# Nanobody variants against a DUF4280 protein

The target is a DUF4280 domain-containing protein from Eubacteriales, and the binder is a nanobody (VHH).

Target sequence: MANPMVQTAQCTCSFGMTPAMMMVTSQMTVTMGGMPAATIMDGAPMSNIPTFGMCTNPANPAVAAATAAALGTPTPAPCLPATVSWVPGCPTIMVCGKPLLNNNSRLICSYGGVIQPLMTPAITVTTP

Starting binder sequence: QVQLQESGGGLVQPGGSLRLSCAASGFTLSDYDNYWVRQAPEKGLEWVSTIKEIYGIIYYKESVKGRFTVSRDNAKNTLYLQMNSLKPEDAAQYYCATIEPLGYYEDGYYRGQGTQVTVSS

Predicted complex (target, then binder):
Amino acid sequence: MANPMVQTAQCTCSFGMTPAMMMVTSQMTVTMGGMPAATIMDGAPMSNIPTFGMCTNPANPAVAAATAAALGTPTPAPCLPATVSWVPGCPTIMVCGKPLLNNNSRLICSYGGVIQPLMTPAITVTTP
Amino acid sequence: QVQLQESGGGLVQPGGSLRLSCAASGFTLSDYDNYWVRQAPEKGLEWVSTIKEIYGIIYYKESVKGRFTVSRDNAKNTLYLQMNSLKPEDAAQYYCATIEPLGYYEDGYYRGQGTQVTVSS
Repeated sequence: MANPMVQTAQCTCSFGMTPAMMMVTSQMTVTMGGMPAATIMDGAPMSNIPTFGMCTNPANPAVAAATAAALGTPTPAPCLPATVSWVPGCPTIMVCGKPLLNNNSRLICSYGGVIQPLMTPAITVTTP
Repeated sequence: QVQLQESGGGLVQPGGSLRLSCAASGFTLSDYDNYWVRQAPEKGLEWVSTIKEIYGIIYYKESVKGRFTVSRDNAKNTLYLQMNSLKPEDAAQYYCATIEPLGYYEDGYYRGQGTQVTVSS
């Protein structure tokens, strides 16, 4: 079962410690569940996808530095998402000419995290 | 086969307490990141609390820190949210959800149907 991502959908990062609220900026005309629907264009860091609090991935240079300062004890560092691009979960559904995002969509962070939806407010609308 | 079922919601007065439960079947909660999320008509969807699979690290939304306690009983495969000092702004439908920590989409996301918490004078 998949639901469309819309404004205020909660996302997680596999190496992030807290979820983040997604903001839609790509278009405001098409709504689902009363909120603007997200498209693959809604993946800009700190605009569409805010911080996930702290990052635990040692491939992140900030985590590596914090861990070294802690004498090798694994230590998280503040998350500054370095998002690349969405892989849409339902690429055949278009909103304003762009693929719609749903629960099956994934966004890759250059620091190695996989960002995915936790829950969308549009729980009464379904997508493939 | 796989199911999350929330329970324990109800009506309480401001300052009161409730304990929500989320019983999992068909998979082991402690292999996943576990979340409490709530939805209210005027506030939308808000994350409340997390137990991460990695080391069982626990996080809270700032506005509930000190009032809510998330816990998990691995023998019962059940996630709990103890909610104390409830305020009207805590009224919402509460959901538990789980995410596979490595990001594998097909095997990794489960969500319950929710339980309603109402705080009224």

The site combines target strands and loops, chiefly along Q10 to P19 and V114 to I123, with N103, N104 and R106 nearby. It offers hydrophobic side chains such as L118 and M119 alongside backbone groups available for hydrogen bonding. Numbering is sequential along each chain and follows no antibody scheme.

All structures and binding effects here are computed predictions rather than experimental measurements. Each variant is built on and compared with the best design so far, called the template.

## 1. Y104->L

Given Y104->L, the binder will likely bind the target about as well as before. Neither side chain at this CDR3 position makes steady contact, which may explain the tolerance. Elsewhere, hydrogen bonds form from the binder's E100 backbone to target Q116 and from binder R111 to target N3, while the binder's L45 backbone loses its bond to target Q10. The template keeps Y104.

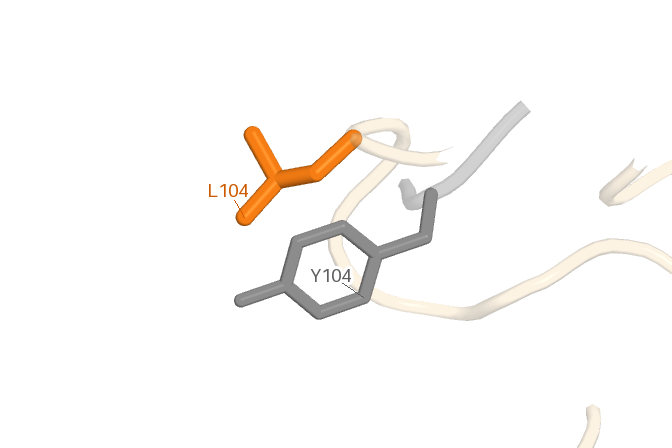
Y104->L, with the old side chain gray and the new one orange; target residues, otherwise blue, are too distant to be drawn. In every panel, a dashed line is a polar contact in that particular model; the text goes by what most predictions agree on, which may be fewer bonds.

## 2. Y35->W

With Y35->W, the binder is expected to bind less tightly. Y35, in CDR1, rests against target T12, P19 and L118. The variant cannot be placed reliably on the target, so its contacts are unknown, but the larger indole may not fit among these residues. Y35 stays.

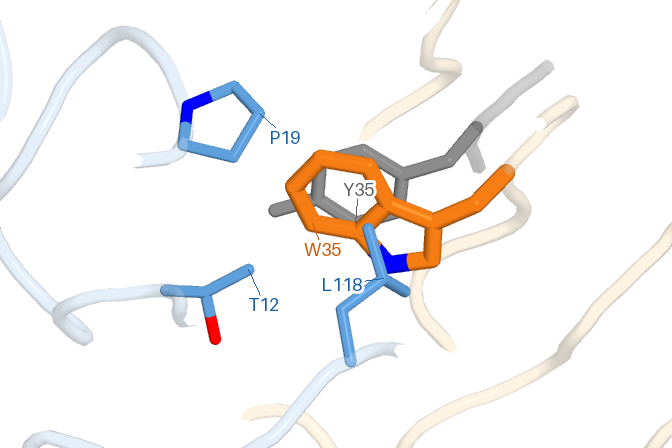
Y35->W with target T12, P19 and L118.

## 3. Y55->L

Judged against the template, the Y55->L variant's predicted hold is neither firmer nor looser. This CDR2 position has no lasting contact as tyrosine or leucine, so removing the ring apparently costs little here. The template is unchanged.

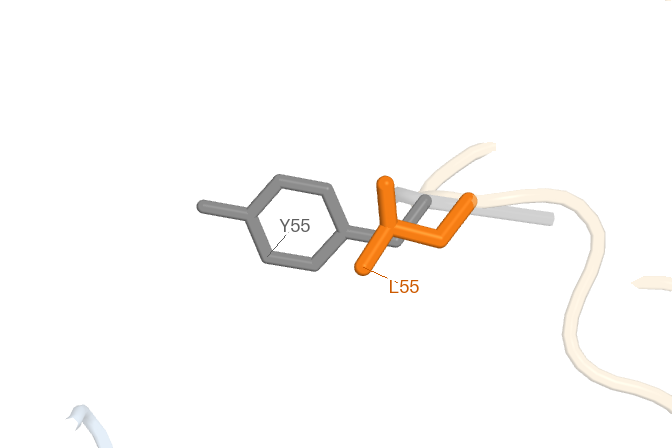
Y55->L, with no target residue near enough to draw.

## 4. Y59->W, Y105->E and Y109->M

For the binder carrying Y59->W, Y105->E and Y109->M, modelled association is disfavored relative to the template. In CDR2, Y59 lies against target M17 and T18, whereas tryptophan keeps only M17. In CDR3, methionine preserves Y109's packing against target L118 but loses its hydrogen bond to that residue's backbone. E105 gains a backbone hydrogen bond to target R106, which Y105 only grazes.

Binder K52, I57 and A97 also gain contacts, while binder V37 leaves target L118. The lost tyrosine interactions may outweigh the gains, though no single replacement can be blamed. None is kept.

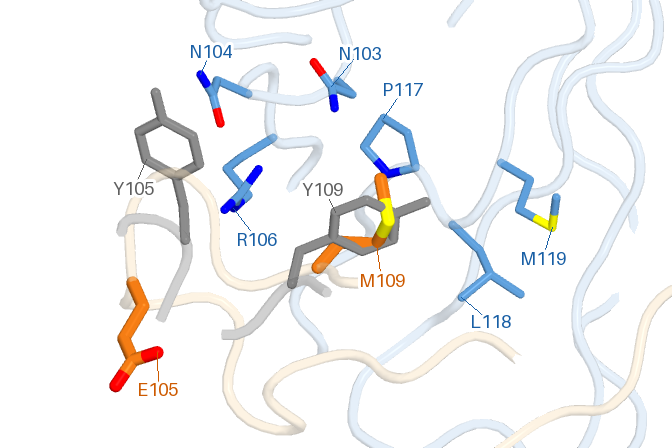
Y109->M and Y105->E with target N103, N104, R106, P117, L118 and M119.

## 5. Y105->Q

The Y105->Q variant roughly matches the template in predicted binding. A glancing contact with target R106 becomes a backbone hydrogen bond, and binder R111 gains a bond to target N3. These additions bring no evident benefit, perhaps because exposed polar groups bond just as well to water. Y105 remains.

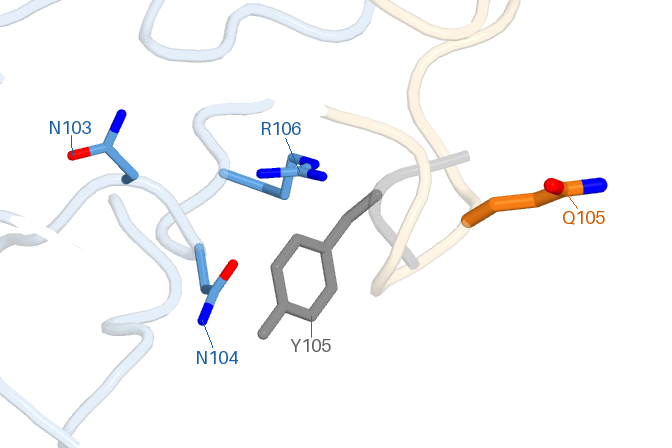
Y105->Q with target N103, N104 and R106.

## 6. P101->L, Y105->H and Y109->W

If the binder is given P101->L, Y105->H and Y109->W, it will likely bind far worse. In the template's CDR3, P101 and Y105 only brush target S14 and R106, respectively, while Y109 both packs and hydrogen-bonds with target L118. No dependable arrangement of the new complex emerges. Losing proline's rigidity or Y109's hydroxyl could contribute, but the causes cannot be separated. The set is dropped.

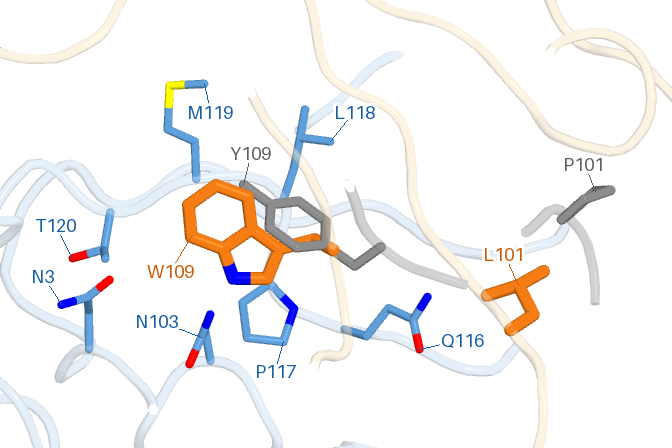
Y109->W and P101->L with target residues including Q116, P117, L118 and M119.

## 7. I57->M, L102->W and G108->H

With I57->M, L102->W and G108->H, the binder is expected to bind more tightly. In CDR3, L102 scarcely reaches target S14 and V114, whereas tryptophan's broad ring lies against S14 and F15. Histidine packs against target N104 and Q116, where G108 has no steady contact. Position 57, in CDR2, stays disengaged.

Binder K52 gains hydrogen bonds to the target backbone at C13 and S14, and the binder's E100 backbone bonds to target Q116. Binder Y35 loses target P19, and binder L45 loses its bond to target Q10. The added CDR3 packing plausibly drives the gain, although the replacements are not isolated here. All three enter the template.

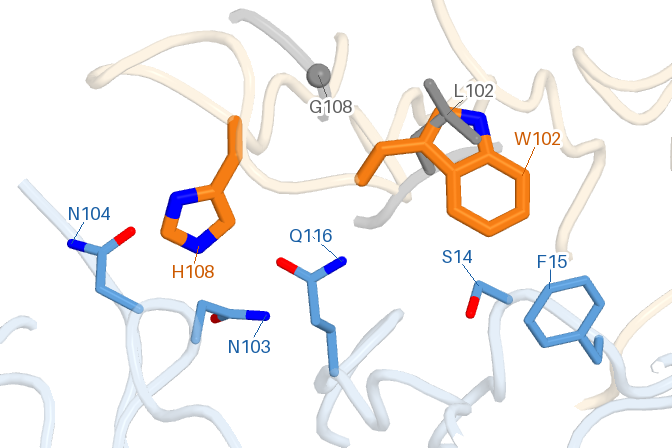
G108->H and L102->W with target S14, F15, N103, N104 and Q116.

## 8. M57->G

Against the new template, the M57->G variant's computed hold is firmer. Neither residue steadily touches the target, so the effect seems indirect. Nearby binder Y55 now meets target F15 and T56, and binder Y35 regains target P19. Binder K52 loses its bond to target S14, and binder Y109 leaves target N103. Glycine's small size and flexible backbone may let CDR2 settle more favorably. G57 is carried forward.

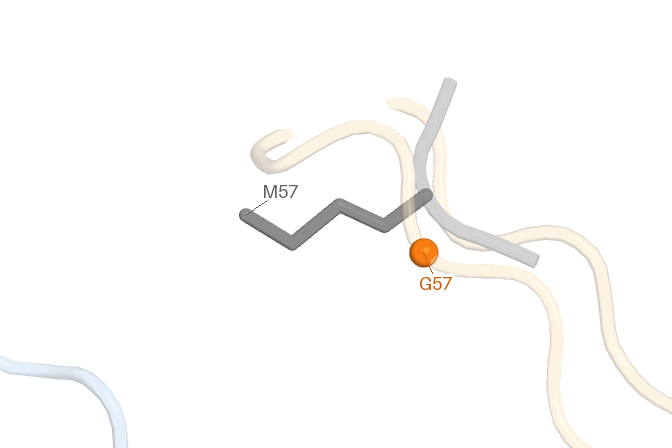
M57->G, with no target residue within drawing distance.

## 9. W102->V

For the binder carrying W102->V, association is predicted to be strongly disfavored. Tryptophan covers target S14 and F15, while the short valine only skims S14. Binder P101 also leaves target S14, binder V37 leaves target L118, and binder K52 loses its bond to target C13.

New hydrogen bonds from the binder's L45 backbone to target T8 and Q10 do not compensate. Since leucine also makes little contact here, the position seems to need reach and a broad surface beyond simple hydrophobicity. W102 stays.

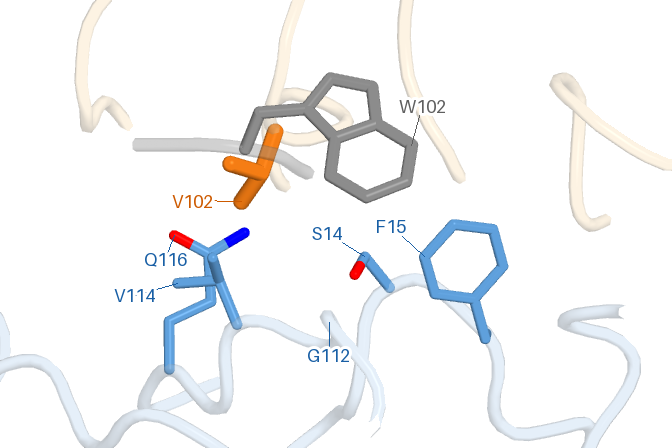
W102->V with target S14, F15, G112, V114 and Q116.

## 10. P101->E

The P101->E variant underperforms the template in predicted binding. P101 now sits against target S14 and makes a backbone hydrogen bond to target Q116, whereas glutamate only grazes both. The bond from binder K52 to target C13 again disappears as binder L45 gains backbone bonds. Proline's ring may hold CDR3 in a shape that a flexible, charged residue does not maintain. P101 is retained.

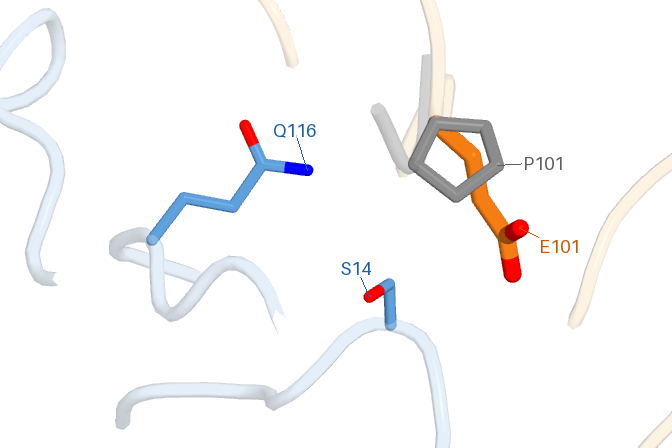
P101->E with target S14 and Q116.

## 11. I99->V, E100->P and P101->S

Given I99->V, E100->P and P101->S, the binder will likely bind much worse. The shorter V99 keeps target Q116 and L118 but loses T12. Binder positions 100 and 101 both lose their backbone hydrogen bonds to target Q116, and serine hardly reaches target S14. Shifting the proline by one position may distort CDR3, though the individual effects are unresolved. The template stands.

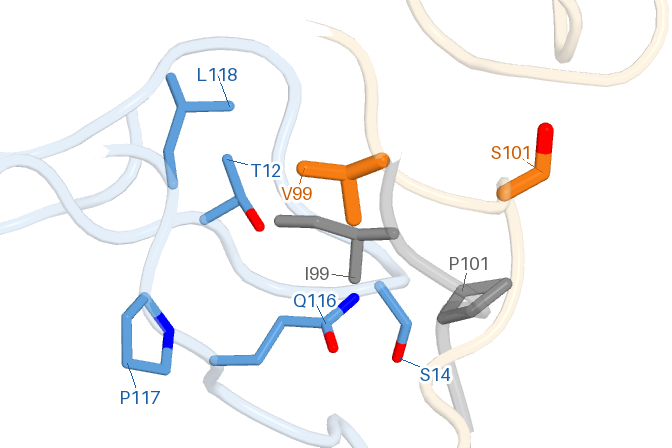
I99->V and P101->S with target T12, S14, Q116, P117 and L118.

## 12. Y55->N, P101->H and Y109->N

With Y55->N, P101->H and Y109->N, binding is expected to be less tight. N55 gives up target F15 and T56, and H101 gives up target S14 and Q116. N109 loses the packing and hydrogen bond at target L118, making only faint contact with Q116 and P117. Asparagine is probably too short to stand in for either tyrosine, but any of the three replacements could be responsible. None is carried forward.

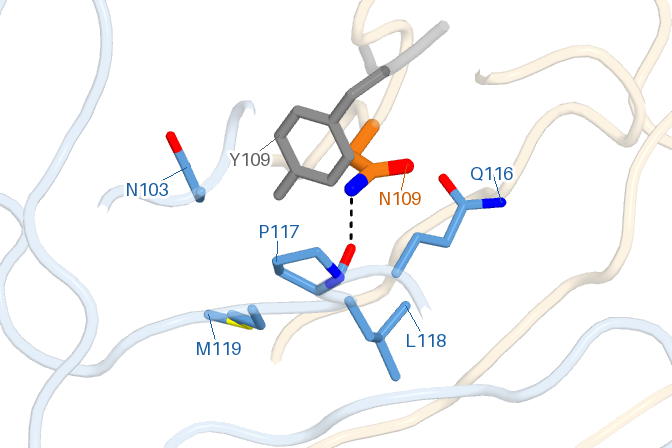
Y109->N with target N103, Q116, P117, L118 and M119.

## 13. T50->H

Judged against the template, the T50->H variant's modelled hold is firmer. T50, in CDR2, only brushes target P19. Histidine packs against target T18 and hydrogen-bonds to the backbone of target M17, while binder K52 recovers its bond to target S14. The longer, polar side chain appears to bridge a gap to this loop that threonine cannot span. H50 joins the template.

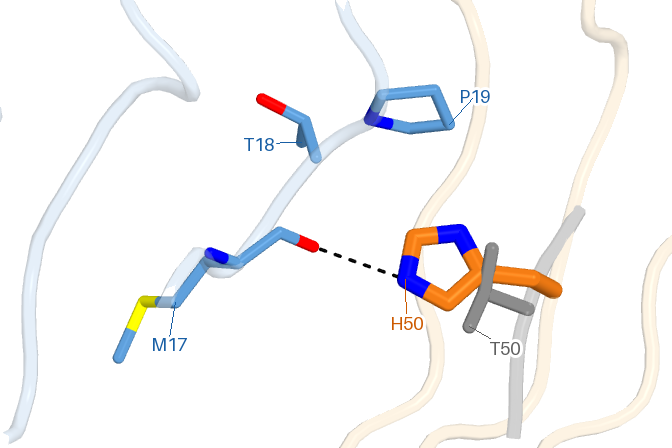
T50->H with target M17, T18 and P19.

## 14. H108->Y

For the binder carrying H108->Y, computed association is less favorable than the template's. H108 lies against target N104 and hydrogen-bonds to target Q116, while tyrosine makes only marginal contact with N104 and R106. Binder K52 and R111 also lose bonds to target C13 and N3, respectively. An aromatic ring alone seems insufficient, and histidine's compact shape and ring nitrogens probably suit these amides better. H108 stays.

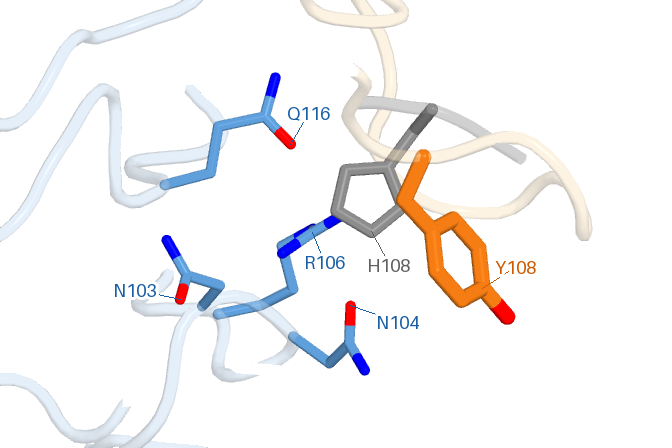
H108->Y with target N103, N104, R106 and Q116.

## 15. I99->L

The I99->L variant falls far short of the template in predicted binding. Leucine keeps isoleucine's contacts with target T12 and L118 and adds Q116, so local contacts do not explain the drop. Elsewhere, binder Q39 and K52 lose hydrogen bonds to target P121 and C13, respectively, and binder P101 leaves target S14, although binder L45 regains its bond to target Q10. Isoleucine's particular shape may help seat the base of CDR3. I99 is kept.

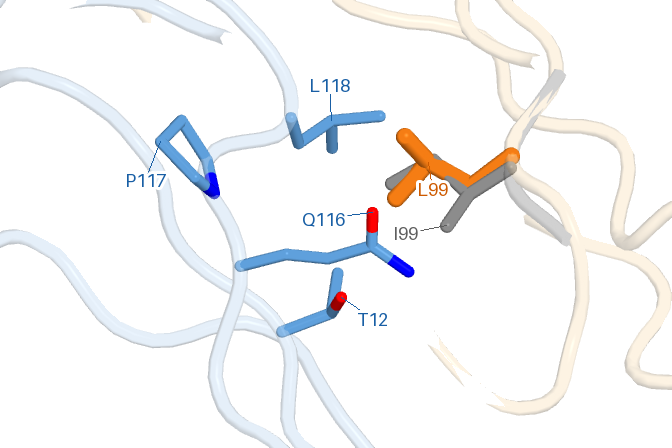
I99->L with target T12, Q116, P117 and L118.

## The resulting design

The best design carries T50->H, I57->G, L102->W and G108->H. It is predicted to bind far better than the starting binder, and its interface is modelled with confidence.

Final binder sequence: QVQLQESGGGLVQPGGSLRLSCAASGFTLSDYDNYWVRQAPEKGLEWVSHIKEIYGGIYYKESVKGRFTVSRDNAKNTLYLQMNSLKPEDAAQYYCATIEPWGYYEDHYYRGQGTQVTVSS

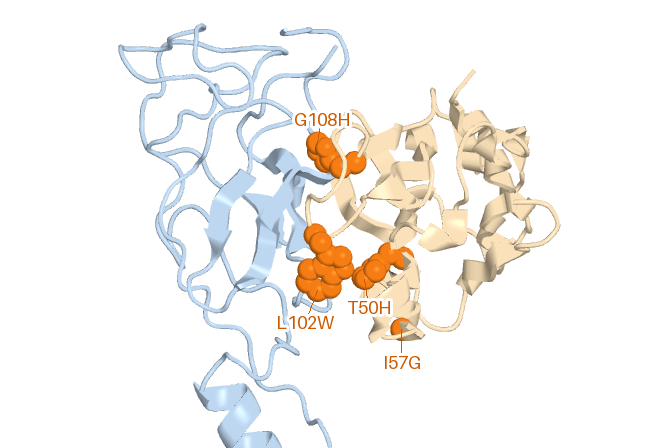
The whole final complex, with the target pale blue, the binder pale orange and side chains that differ from the start as orange spheres.

## What the target wants from a binder

The predictions favor hydrophobic cover over target L118, M119, P121 and I123, supplied by binder Y35, V37, L45, Y95, I99 and Y109, with binder W47 and Y59 against target M17 to P19. Polar groups on binder Q39, H50, K52 and Y109 bond to the target backbone.

In CDR3, they favor isoleucine at 99, proline at 101, a large aromatic at 102 against target S14 and F15, and histidine at 108 beside target N104 and Q116. In CDR2, histidine at 50 and glycine at 57 fare best among the residues tried. Binder positions 104 and 105 each tolerate a replacement in the starting design.

The predictions argue against enlarging binder Y35 or H108, shrinking W102, replacing P101, or even swapping I99 for leucine. Replacing Y109 also looks risky, though it is never tested alone. An added hydrogen bond is not enough by itself, since the binder's L45 backbone gains such bonds in several variants expected to bind worse.